# An antibody Fv against a LexA family protein

Our target was a LexA family protein from Ralstonia syzygii, possibly a single domain of it. The site combined a largely hydrophobic helical surface with neighbouring loops and several arginines.

The target sequence: MNQKSLPLAGERSACPSFTDKQGQYLAFIWAYHLINGRAPAERDMQRFFGVTAPSVHHMVLNLERDGLLRRQAGIARSIELLVDHNCLPVLQPTQTVITSVLRY

The starting Fv: VH: QVQLQQSAAELARPGASVKMSCKASGYTFAEHAMHWIKQRPGQGLEWIGYILAEYRFIEYNQKFRDKTTLTADKSSSTAYMQLSSLTSEDSAVYYCARNQPFIAGLDYWGQGTLVTVSA VL: QAVVTQESALTTSPGETVTLTCRSSTGAVTDDHQANWVQEKPDHLFTGLIGGTSNRLPGVPARFSGSLIGDKAALTITGAQTEDEAIYFCALWEGGDLVFGGGTKLTVL

A model of the two together, with the target as the first chain:
């Protein structure tokens, strides 16, 4: 039902299912770690996705409930992905970039 | 050995656009973010943004969002930066710099591309 | 946007220990700022030294170290050498933007 975000790399069939929106958050979390060497704070996700704090927090809880990440409640930057990065989708960067340009 | 080779100097008129390149070698291009940095003569450095080609992540410094467009071509291991609506304020040397994976650090820098905007 | 401030110039001698500092206008520098240090030598030769406050980048001599001292990020050169004469930039992540300081000209006499 909610399974649209299949990985683009020719990966084994062991990748978990997640929604497109879940996939975008998972990809951001991995990319942030790749760039910075640590998990994002929820405020980093608010800034990147242009959404509210409650929206980010709800998504983080959603991802945790679905077994796609684990975290320590109340501890910033404690997110650990439970999905192999080869299963993650590409970000829809043209849409995000276009939205940023239109803010002009 | 990691190398970042930037394109040749540009001479442009106000209102024009220029597109410069940064060709990477010696590592897996798509898996490292590429930053762009501006240095005006006699001034410090300004961060423009980065692109992470593997996941198509692009982040801009808010100051440069309407000035710059970052793109990348994974097949040629090349990052691009386009400057639009050029003014004299855009005359500078522009650098690409590689993000060290898992360390928030800019380890290797290109040699710079000089852009001169004059009437 | 935050302003990142460095000493404009410092002078040291070969073999001495010198510390360059990096301050944020928004408050104390912490590990969240992930301080970067970059060296510029003549003809725009840039080399990264430190990322993430204290992580020495590959190939950087062990005499370079990064830390937090008080409310500032710091680059310490232990046993300065004549080839360390250069301009040193720090950069801090201030929210989603990387902000460079004005650079410190280090003279080694």
């Amino acid at each position: 039902m909610n399974q649209k975000s299949l990985p683009l790399a020719g990966e084994r069939s062991a990748c978990p299912s997640f929604t497109d929106k879940q996939g975008q958050y998972l990809a951001f979390i991995w990319a942030y770690h790749l760039i910075n060497g640590r998990a994002p704070a929820e405020r980093d996700m608010q800034r990147f996705f242009g959404v509210t704090a409650p929206s980010v927090h709800h998504m983080v809880l959603n991802l945790e409930r679905d077994g796609l990440l684990r975290r320590q409640a109340g501890i910033a930057r404690s997110i650990e992905l439970l999905v192999d990065h080869n299963c993650l989708p590409v970000l829809q960067p043209t849409q995000t970039v276009i939205t940023s340009v239109l803010r002009y | 050995q990691v190398q970042l080779q930037q394109s040749a100097a540009e001479l442009a008129r106000p209102g024009a656009s220029v597109k410069m390149s940064c060709k990477a070698s010696g590592y897996t291009f798509a898996e490292h973010a590429m930053h762009w940095i501006k240095q005006r003569p006699g001034q410090g450095l300004e961060w423009i943004g980065y692109i992470l080609a593997e996941y198509r992540f692009i982040e801009y410094n808010q100051k440069f969002r309407d000035k710059t467009t970052l793109t990348a071509d994974k097949s040629s291991s090349t990052a691009y930066m386009q400057l639009s609506s050029l003014t004299s304020e855009d005359s500078a040397v522009y650098y690409c710099a590689r993000n060290q994976p898992f360390i928030a650090g800019l380890d290797y820098w290109g040699q710079g591309t000089l852009v001169t905007v004059s009437a | 946007q935050a302003v990142v401030t460095q000493e404009s110039a410092l002078t040291t001698s070969p073999g001495e220990t010198v510390t360059l500092t990096c301050r944020s206008s928004t408050g104390a520098v912490t590990d969240d700022h992930q301080a970067n240090w970059v060296q510029e030598k003549p003809d725009h030769l840039f080399t990264g030294l430190i990322g993430g406050t204290s992580n020495r980048l590959p190939g950087v001599p062990a005499r370079f170290s990064g830390s937090l001292i008080g409310d500032k990020a710091a680059l310490t050169i232990t046993g300065a050498q004549t080839e360390d004469e250069a301009i040193y930039f720090c950069a801090l992540w201030e929210g989603g933007d990387l902000v460079f300081g004005g650079g410190t000209k280090l003279t080694v006499l």

The prefixes H: and L: mark the antibody's heavy and light chains, and residues without a prefix belong to the target. Numbering runs sequentially along each chain, with no antibody scheme. Every structure here was modelled, and every verdict on binding was predicted from a computed interface score, never measured.

At the outset, CDR-H2 lay across F28, W30, A31, I35, F48 and L91, CDR-H3 sat beside H33, L34 and I35, and CDR-L1 reached N36, R38 and R77. Each candidate was built from the working design, the best so far, and compared with it.

## The heavy-chain loops and the helical surface

We began with H:Y55->K and L:D32->T, and computed binding went down sharply. The tyrosine had packed against and hydrogen-bonded to W30, while the aspartate had formed salt bridges with R38 and R77. The model could not place this candidate reliably, so losing the ring, the charge or both may have been responsible.

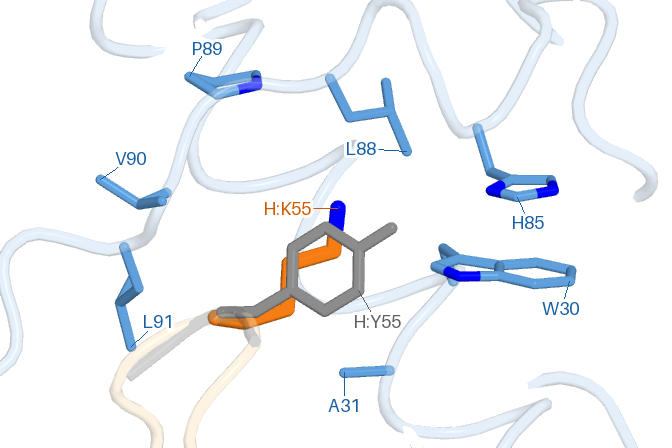
H:Y55->K laid onto the earlier pose near W30, H85 and L91, with the old side chain gray, the new one orange and target residues blue. These views use one predicted model apiece and draw its polar contacts as dashes; only those that persist from model to model count as bonds in the text.

The pair H:F57->I and H:F102->L was far inferior by the score. H:F57 had covered a patch including F28, F48 and L91, and H:F102 had rested on W30, H33 and L34. No dependable pose emerged; perhaps smaller aliphatic groups could not replace both rings at once.

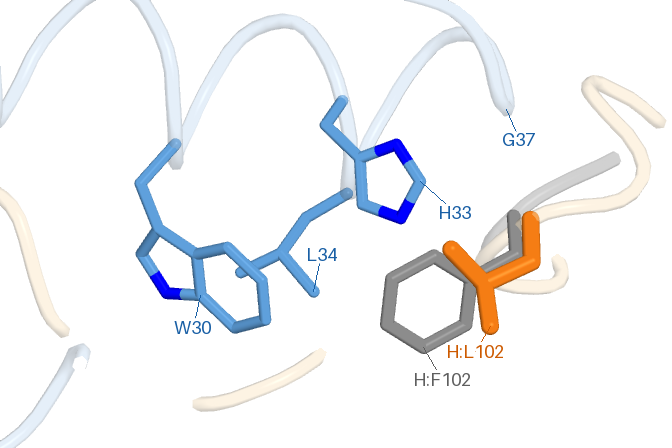
H:F102->L with W30, H33, L34 and G37.

Next came H:L52->I, H:F57->R, H:I103->W and L:G96->D, which underperformed in silico. The antibody docked differently. Leaving the hydrophobic patch, H:I52 lay against E64, and H:R57 formed a salt bridge with E64 but also approached the like-charged R71. L:D96 hydrogen-bonded to the target's H58, while H:W103 found no lasting partner. These contacts apparently did not make up for the original site.

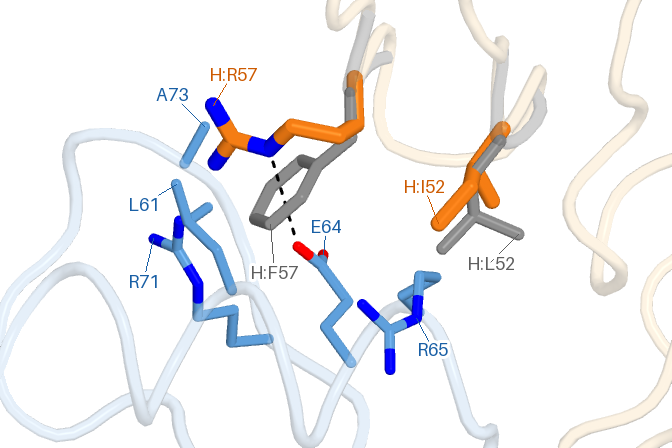
H:F57->R and H:L52->I near L61, E64 and R71, with the old binder laid onto the new pose.

With H:A33->Y and H:F102->T, computed binding fell steeply, and the model settled on no convincing complex. The small alanine had packed on I35, where tyrosine might not have had room. Threonine, meanwhile, offered little of the surface that phenylalanine had laid against W30, H33 and L34. The starting Fv remained the working design.

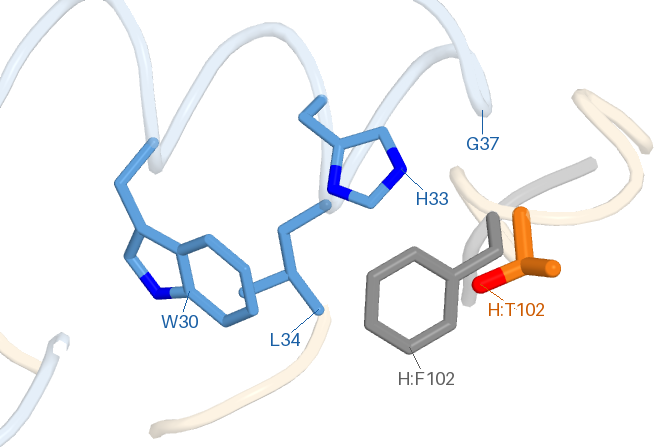
H:F102->T laid onto the earlier pose beside W30, H33, L34 and G37.

## The rim of the interface and CDR-L3

The candidate carrying H:R56->N and L:E94->D was superior by the score and became the working design. Heavy position 56 only brushed L91 before and after, and light position 94 had no consistent target contact in either form. The contacts did not explain the gain.

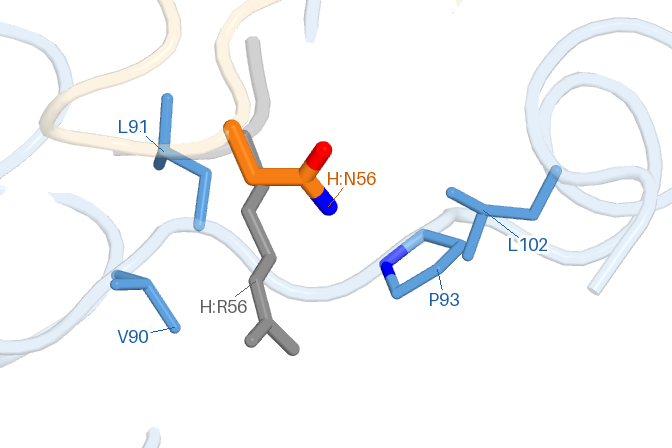
H:R56->N near V90, L91 and P93.

Then H:P101->Q with L:G95->D sent computed binding up, and both edits were carried forward. The proline had only grazed L34, whereas glutamine packed against it. The glycine had hardly reached R47, whereas aspartate formed salt bridges with both R43 and R47. A carboxylate suits a pair of arginines, although either edit could have contributed.

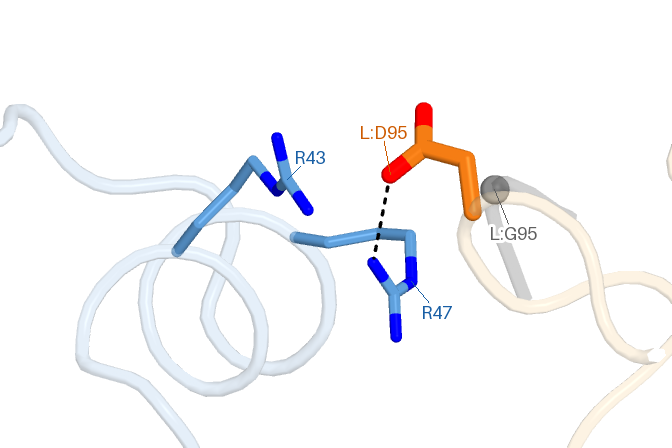
L:G95->D with R43 and R47.

H:L52->M together with H:F57->L left the score essentially level. Methionine kept leucine's contacts with A31, L34 and I35. H:L57 retained F28, A31, F48 and L91 but lost I35, and H:Y55 picked up L34. This patch seemed to accept some exchange among hydrophobic side chains, but neither edit was kept.

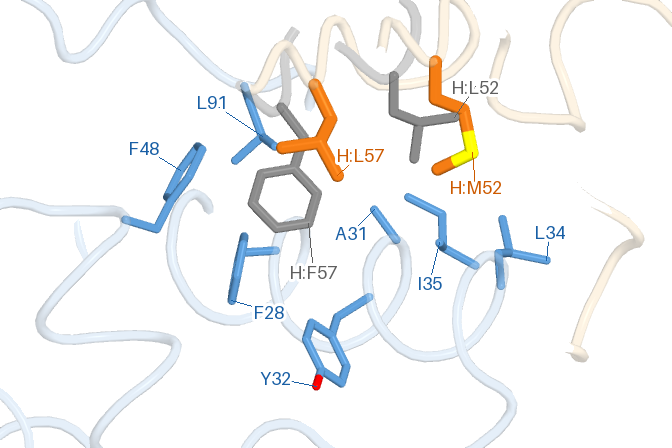
H:F57->L and H:L52->M among F28, A31, L34, I35, F48 and L91.

A candidate with H:N56->F and L:D95->W underperformed in silico. Phenylalanine added packing on V90. Tryptophan lay against R43 and made a backbone hydrogen bond to R47, but the aspartate's two salt bridges were gone. Although L:D97 now paired with R47, the result suggested that bulk was a poor substitute for a well-placed charge.

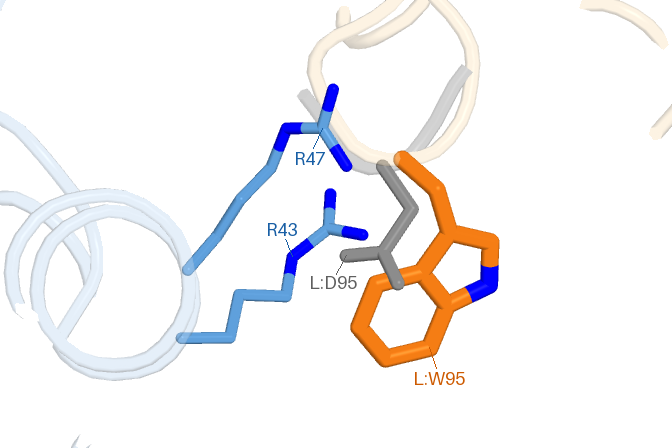
L:D95->W with R43 and R47.

## CDR-H2 and its neighbours

H:F57->W and H:I103->Y drove computed binding far down. Tryptophan kept all of phenylalanine's partners and added Y32, while H:Y103 only skimmed I35. Nearby, H:Y55 gained packing and H:A104 a backbone hydrogen bond, but H:Y55 lost a bond it had been making to the H85 backbone, and H:E59 left F48. The larger rings may have displaced their neighbours, so extra contacts did not mean a better fit.

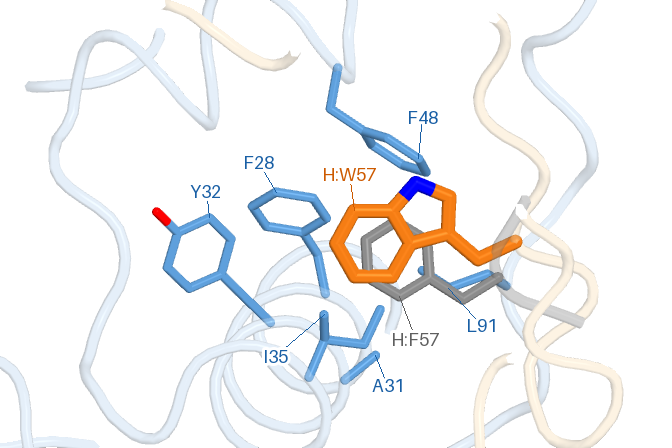
H:F57->W among F28, A31, Y32, I35, F48 and L91.

Combining H:E54->M with H:F57->E proved much inferior by the score and yielded no trustworthy pose. H:E54 had been peripheral, just reaching V90. The likelier cause was at position 57, where a carboxylate would have faced F28, F48 and L91, paying to shed water with no countercharge in return.

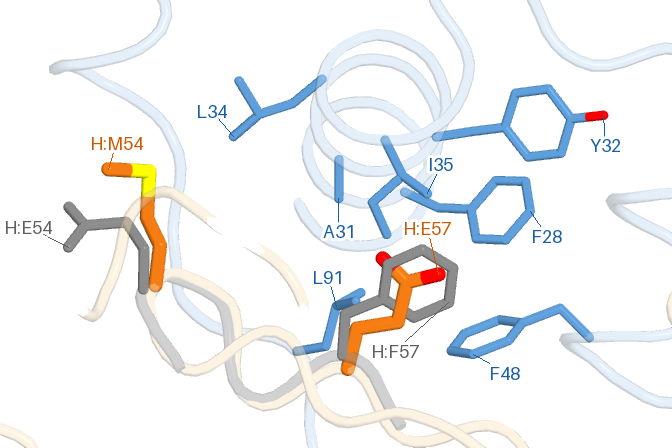
H:F57->E and H:E54->M laid onto the earlier pose near F28, I35, F48 and L91.

The set H:N56->S, H:F57->Y, H:I103->F and L:D95->H underperformed badly in silico, and its placement was uncertain. Positions 56 and 103 had made only glancing contacts. Tyrosine would have brought a hydroxyl into the hydrophobic patch, and histidine removed the negative charge facing R43 and R47. We could not separate these effects.

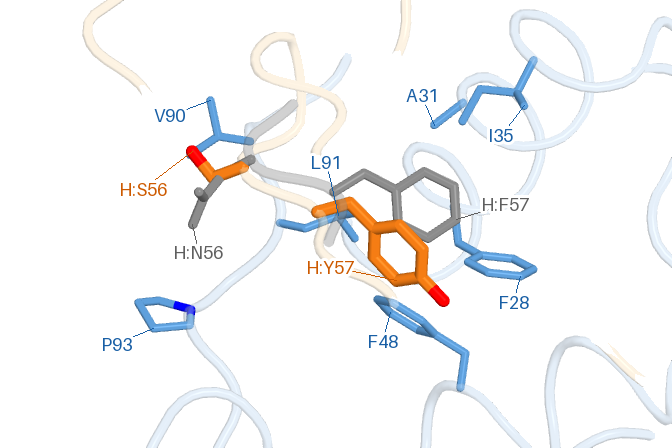
H:F57->Y and H:N56->S laid onto the earlier pose near F28, F48, V90 and L91.

H:N56->R and H:Q101->P restored two starting residues, and computed binding went down. Arginine packed on V90, but proline gave up glutamine's close contact with L34. Since both light-chain aspartate edits stayed in place, at least one of H:N56 and H:Q101 appeared to matter in its own right.

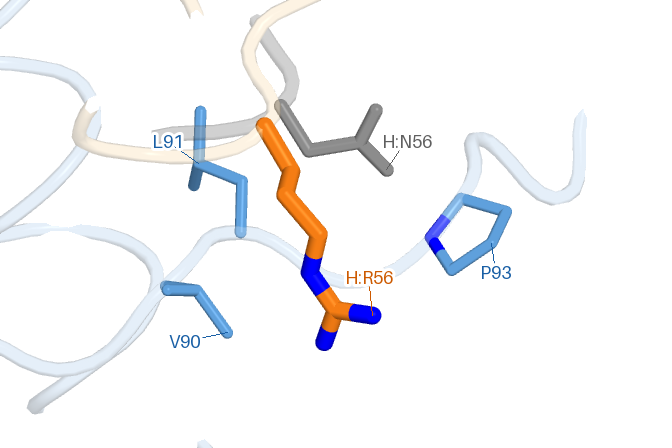
H:N56->R near V90, L91 and P93.

Four edits in CDR-H2, H:L52->Y, H:Y55->W, H:F57->I and H:E59->F, were far inferior by the score. The original residues had formed a surface stretching from L34 and I35 to F48 and L91, with H:Y55 hydrogen-bonding to W30 and the H85 backbone. No credible pose remained, plausibly because three enlarged side chains crowded that surface and the tyrosine hydroxyl was lost.

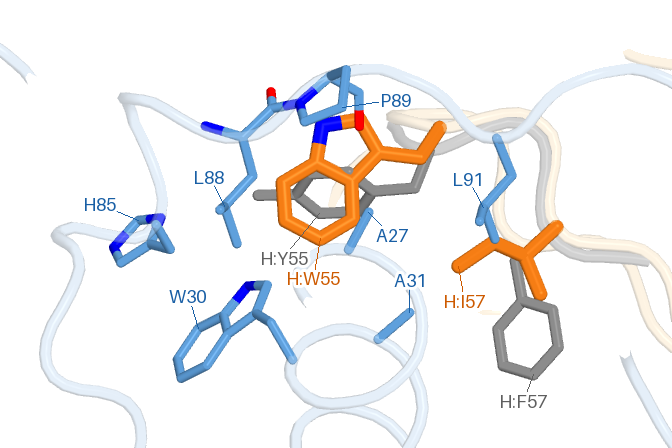
H:Y55->W and H:F57->I laid onto the earlier pose near W30, A31, H85 and L91.

The combination H:E54->K, H:F57->L, H:A104->S and L:N55->K outperformed the working design in silico and replaced it. Leucine held F28, F48 and L91 while releasing A31 and I35. H:K54 lay loosely near H85, N86 and V90, H:S104 brushed I35 and N36 as alanine had, and L:K55 made no lasting contact. These contacts offered no clear explanation, and H:L57 had earlier appeared in a tie, so no single edit earned the credit.

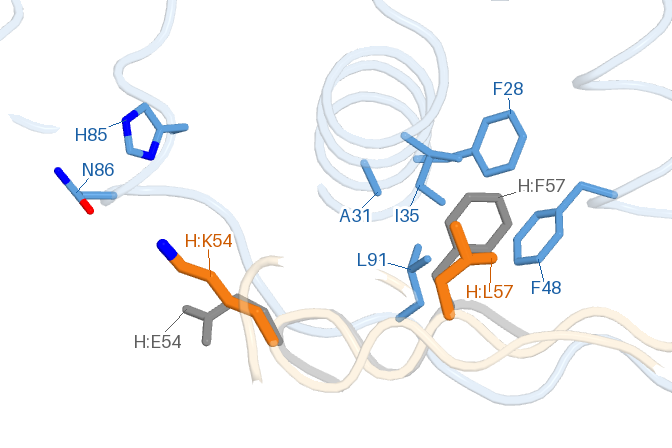
H:F57->L and H:E54->K near F28, F48, H85, N86 and L91.

## CDR-H3, the light chain and the hydrophobic patch

With H:N99->G, H:Q101->E, H:F102->L and L:D31->V, computed binding dropped heavily. Glycine lost the hydrogen bond to the I35 backbone, glutamate hardly reached L34, and leucine kept phenylalanine's other contacts but missed W30. Valine lost a faint contact with R38. The pose also shifted: despite some new packing, H:L52 left A31 and L34, and L:D32 lost its salt bridge with R77. CDR-H3 probably helped position the other loops.

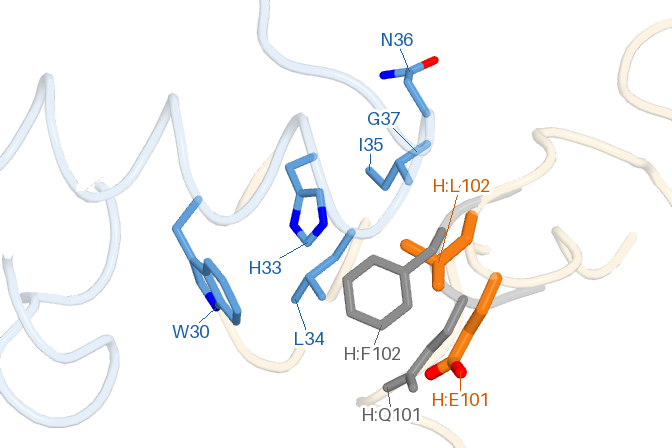
H:F102->L and H:Q101->E with W30, H33, L34, I35 and G37.

H:I103->A, H:S104->T, L:D32->Y and L:G96->E underperformed by a wide margin in silico. Alanine remained a marginal contact, threonine packed on N36, and glutamate gained a salt bridge with R47. Tyrosine kept the backbone hydrogen bond to R38 but exchanged the salt bridges with R38 and R77 for packing, a likely cost. H:N56 also lost a hydrogen bond it had acquired to the L91 backbone, and H:F102 left G37.

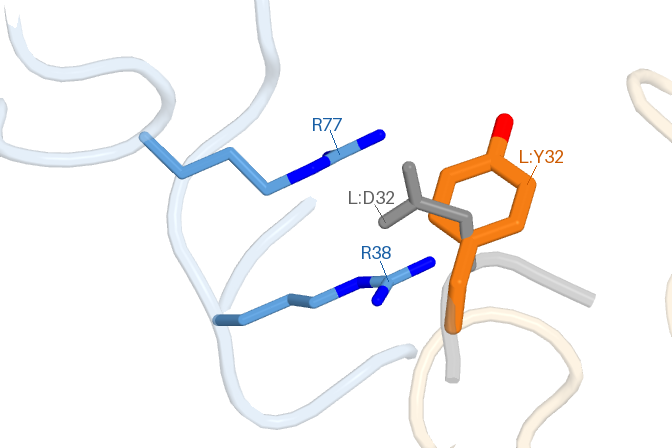
L:D32->Y with R38 and R77.

The pair H:L57->P and L:G96->I was markedly inferior by the score. Proline still touched F48 and L91 but no longer F28, and its constrained backbone may have distorted the loop. H:E59 came off F48 and H:F102 off G37. Isoleucine's new packing on R47 evidently did not compensate.

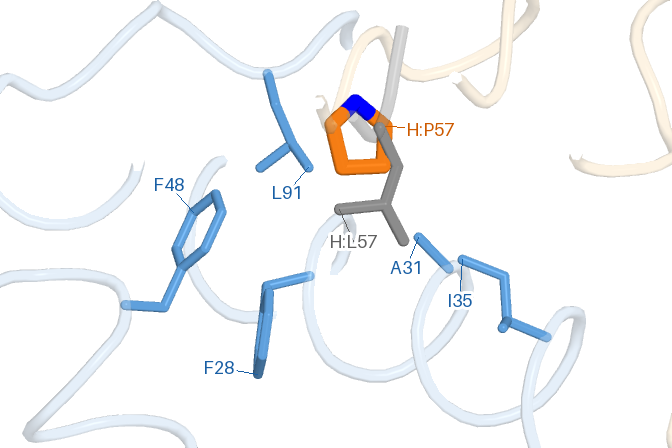
H:L57->P near F28, F48 and L91.

H:L52->F with H:L57->D brought a large fall in computed binding and no reliable docking. One leucine had fitted against A31, L34 and I35, the other against F28, F48 and L91. A rigid ring may have crowded the first site, while aspartate would have buried a charge in the second.

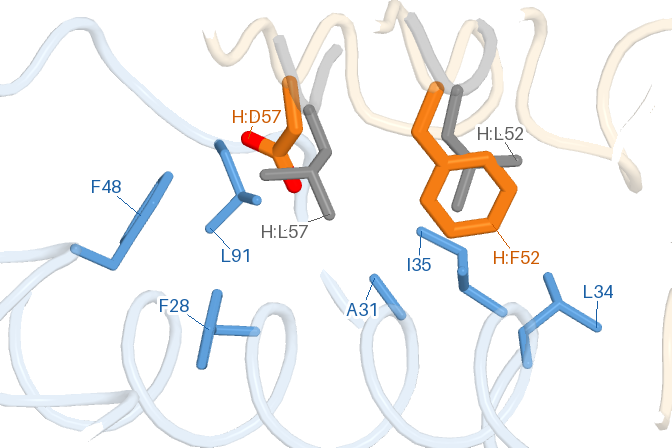
H:L52->F and H:L57->D laid onto the earlier pose among F28, A31, L34, I35, F48 and L91.

## The whole interface

The best design overall carried H:E54->K, H:R56->N, H:F57->L, H:P101->Q, H:A104->S, L:N55->K, L:E94->D and L:G95->D. It far outperformed the starting Fv in silico, and its interface was predicted with confidence.

Its sequence: VH: QVQLQQSAAELARPGASVKMSCKASGYTFAEHAMHWIKQRPGQGLEWIGYILAKYNLIEYNQKFRDKTTLTADKSSSTAYMQLSSLTSEDSAVYYCARNQQFISGLDYWGQGTLVTVSA VL: QAVVTQESALTTSPGETVTLTCRSSTGAVTDDHQANWVQEKPDHLFTGLIGGTSKRLPGVPARFSGSLIGDKAALTITGAQTEDEAIYFCALWDDGDLVFGGGTKLTVL

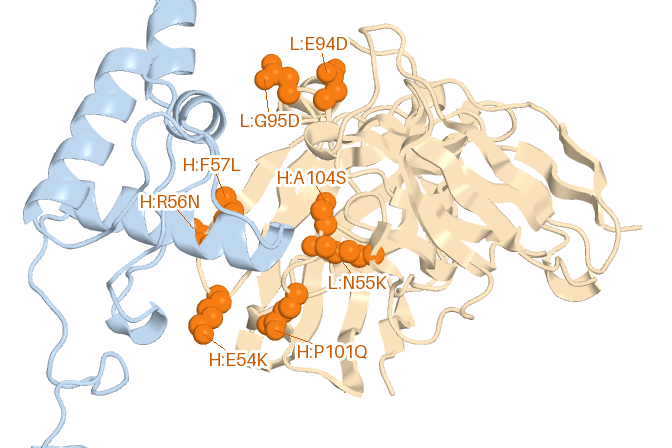
The whole final complex, with the target pale blue, the binder pale orange and the side chains that differ from the start as orange spheres.

So what did this target want? Edits always came in groups, which left each position's preference an inference. The predictions favored a hydrophobic centre of moderate bulk: small H:A33 and aromatic H:Y50 against I35, leucine or methionine at H:52, and leucine or phenylalanine at H:57 over F28, F48 and L91, with H:E59 alongside F48. They favored keeping two rings against W30, namely H:Y55 with its hydrogen bonds and H:F102, which also covered H33 and L34.

Around that centre, the predictions favored neutral amides: H:N56 and H:N99 bonding to the target backbone, H:Q101 against L34, and L:Q34 at N36. The arginines were best met by aspartates, L:D32 for R38 and R77, and L:D95 for R43 and R47.

The things to avoid, by these predictions, were charge, proline, isoleucine or a larger ring at H:57, aromatic bulk at H:33 or H:52, smaller residues at H:102, and the loss of either aspartate. New contacts tended to pay only when the existing fit and charge pairs survived.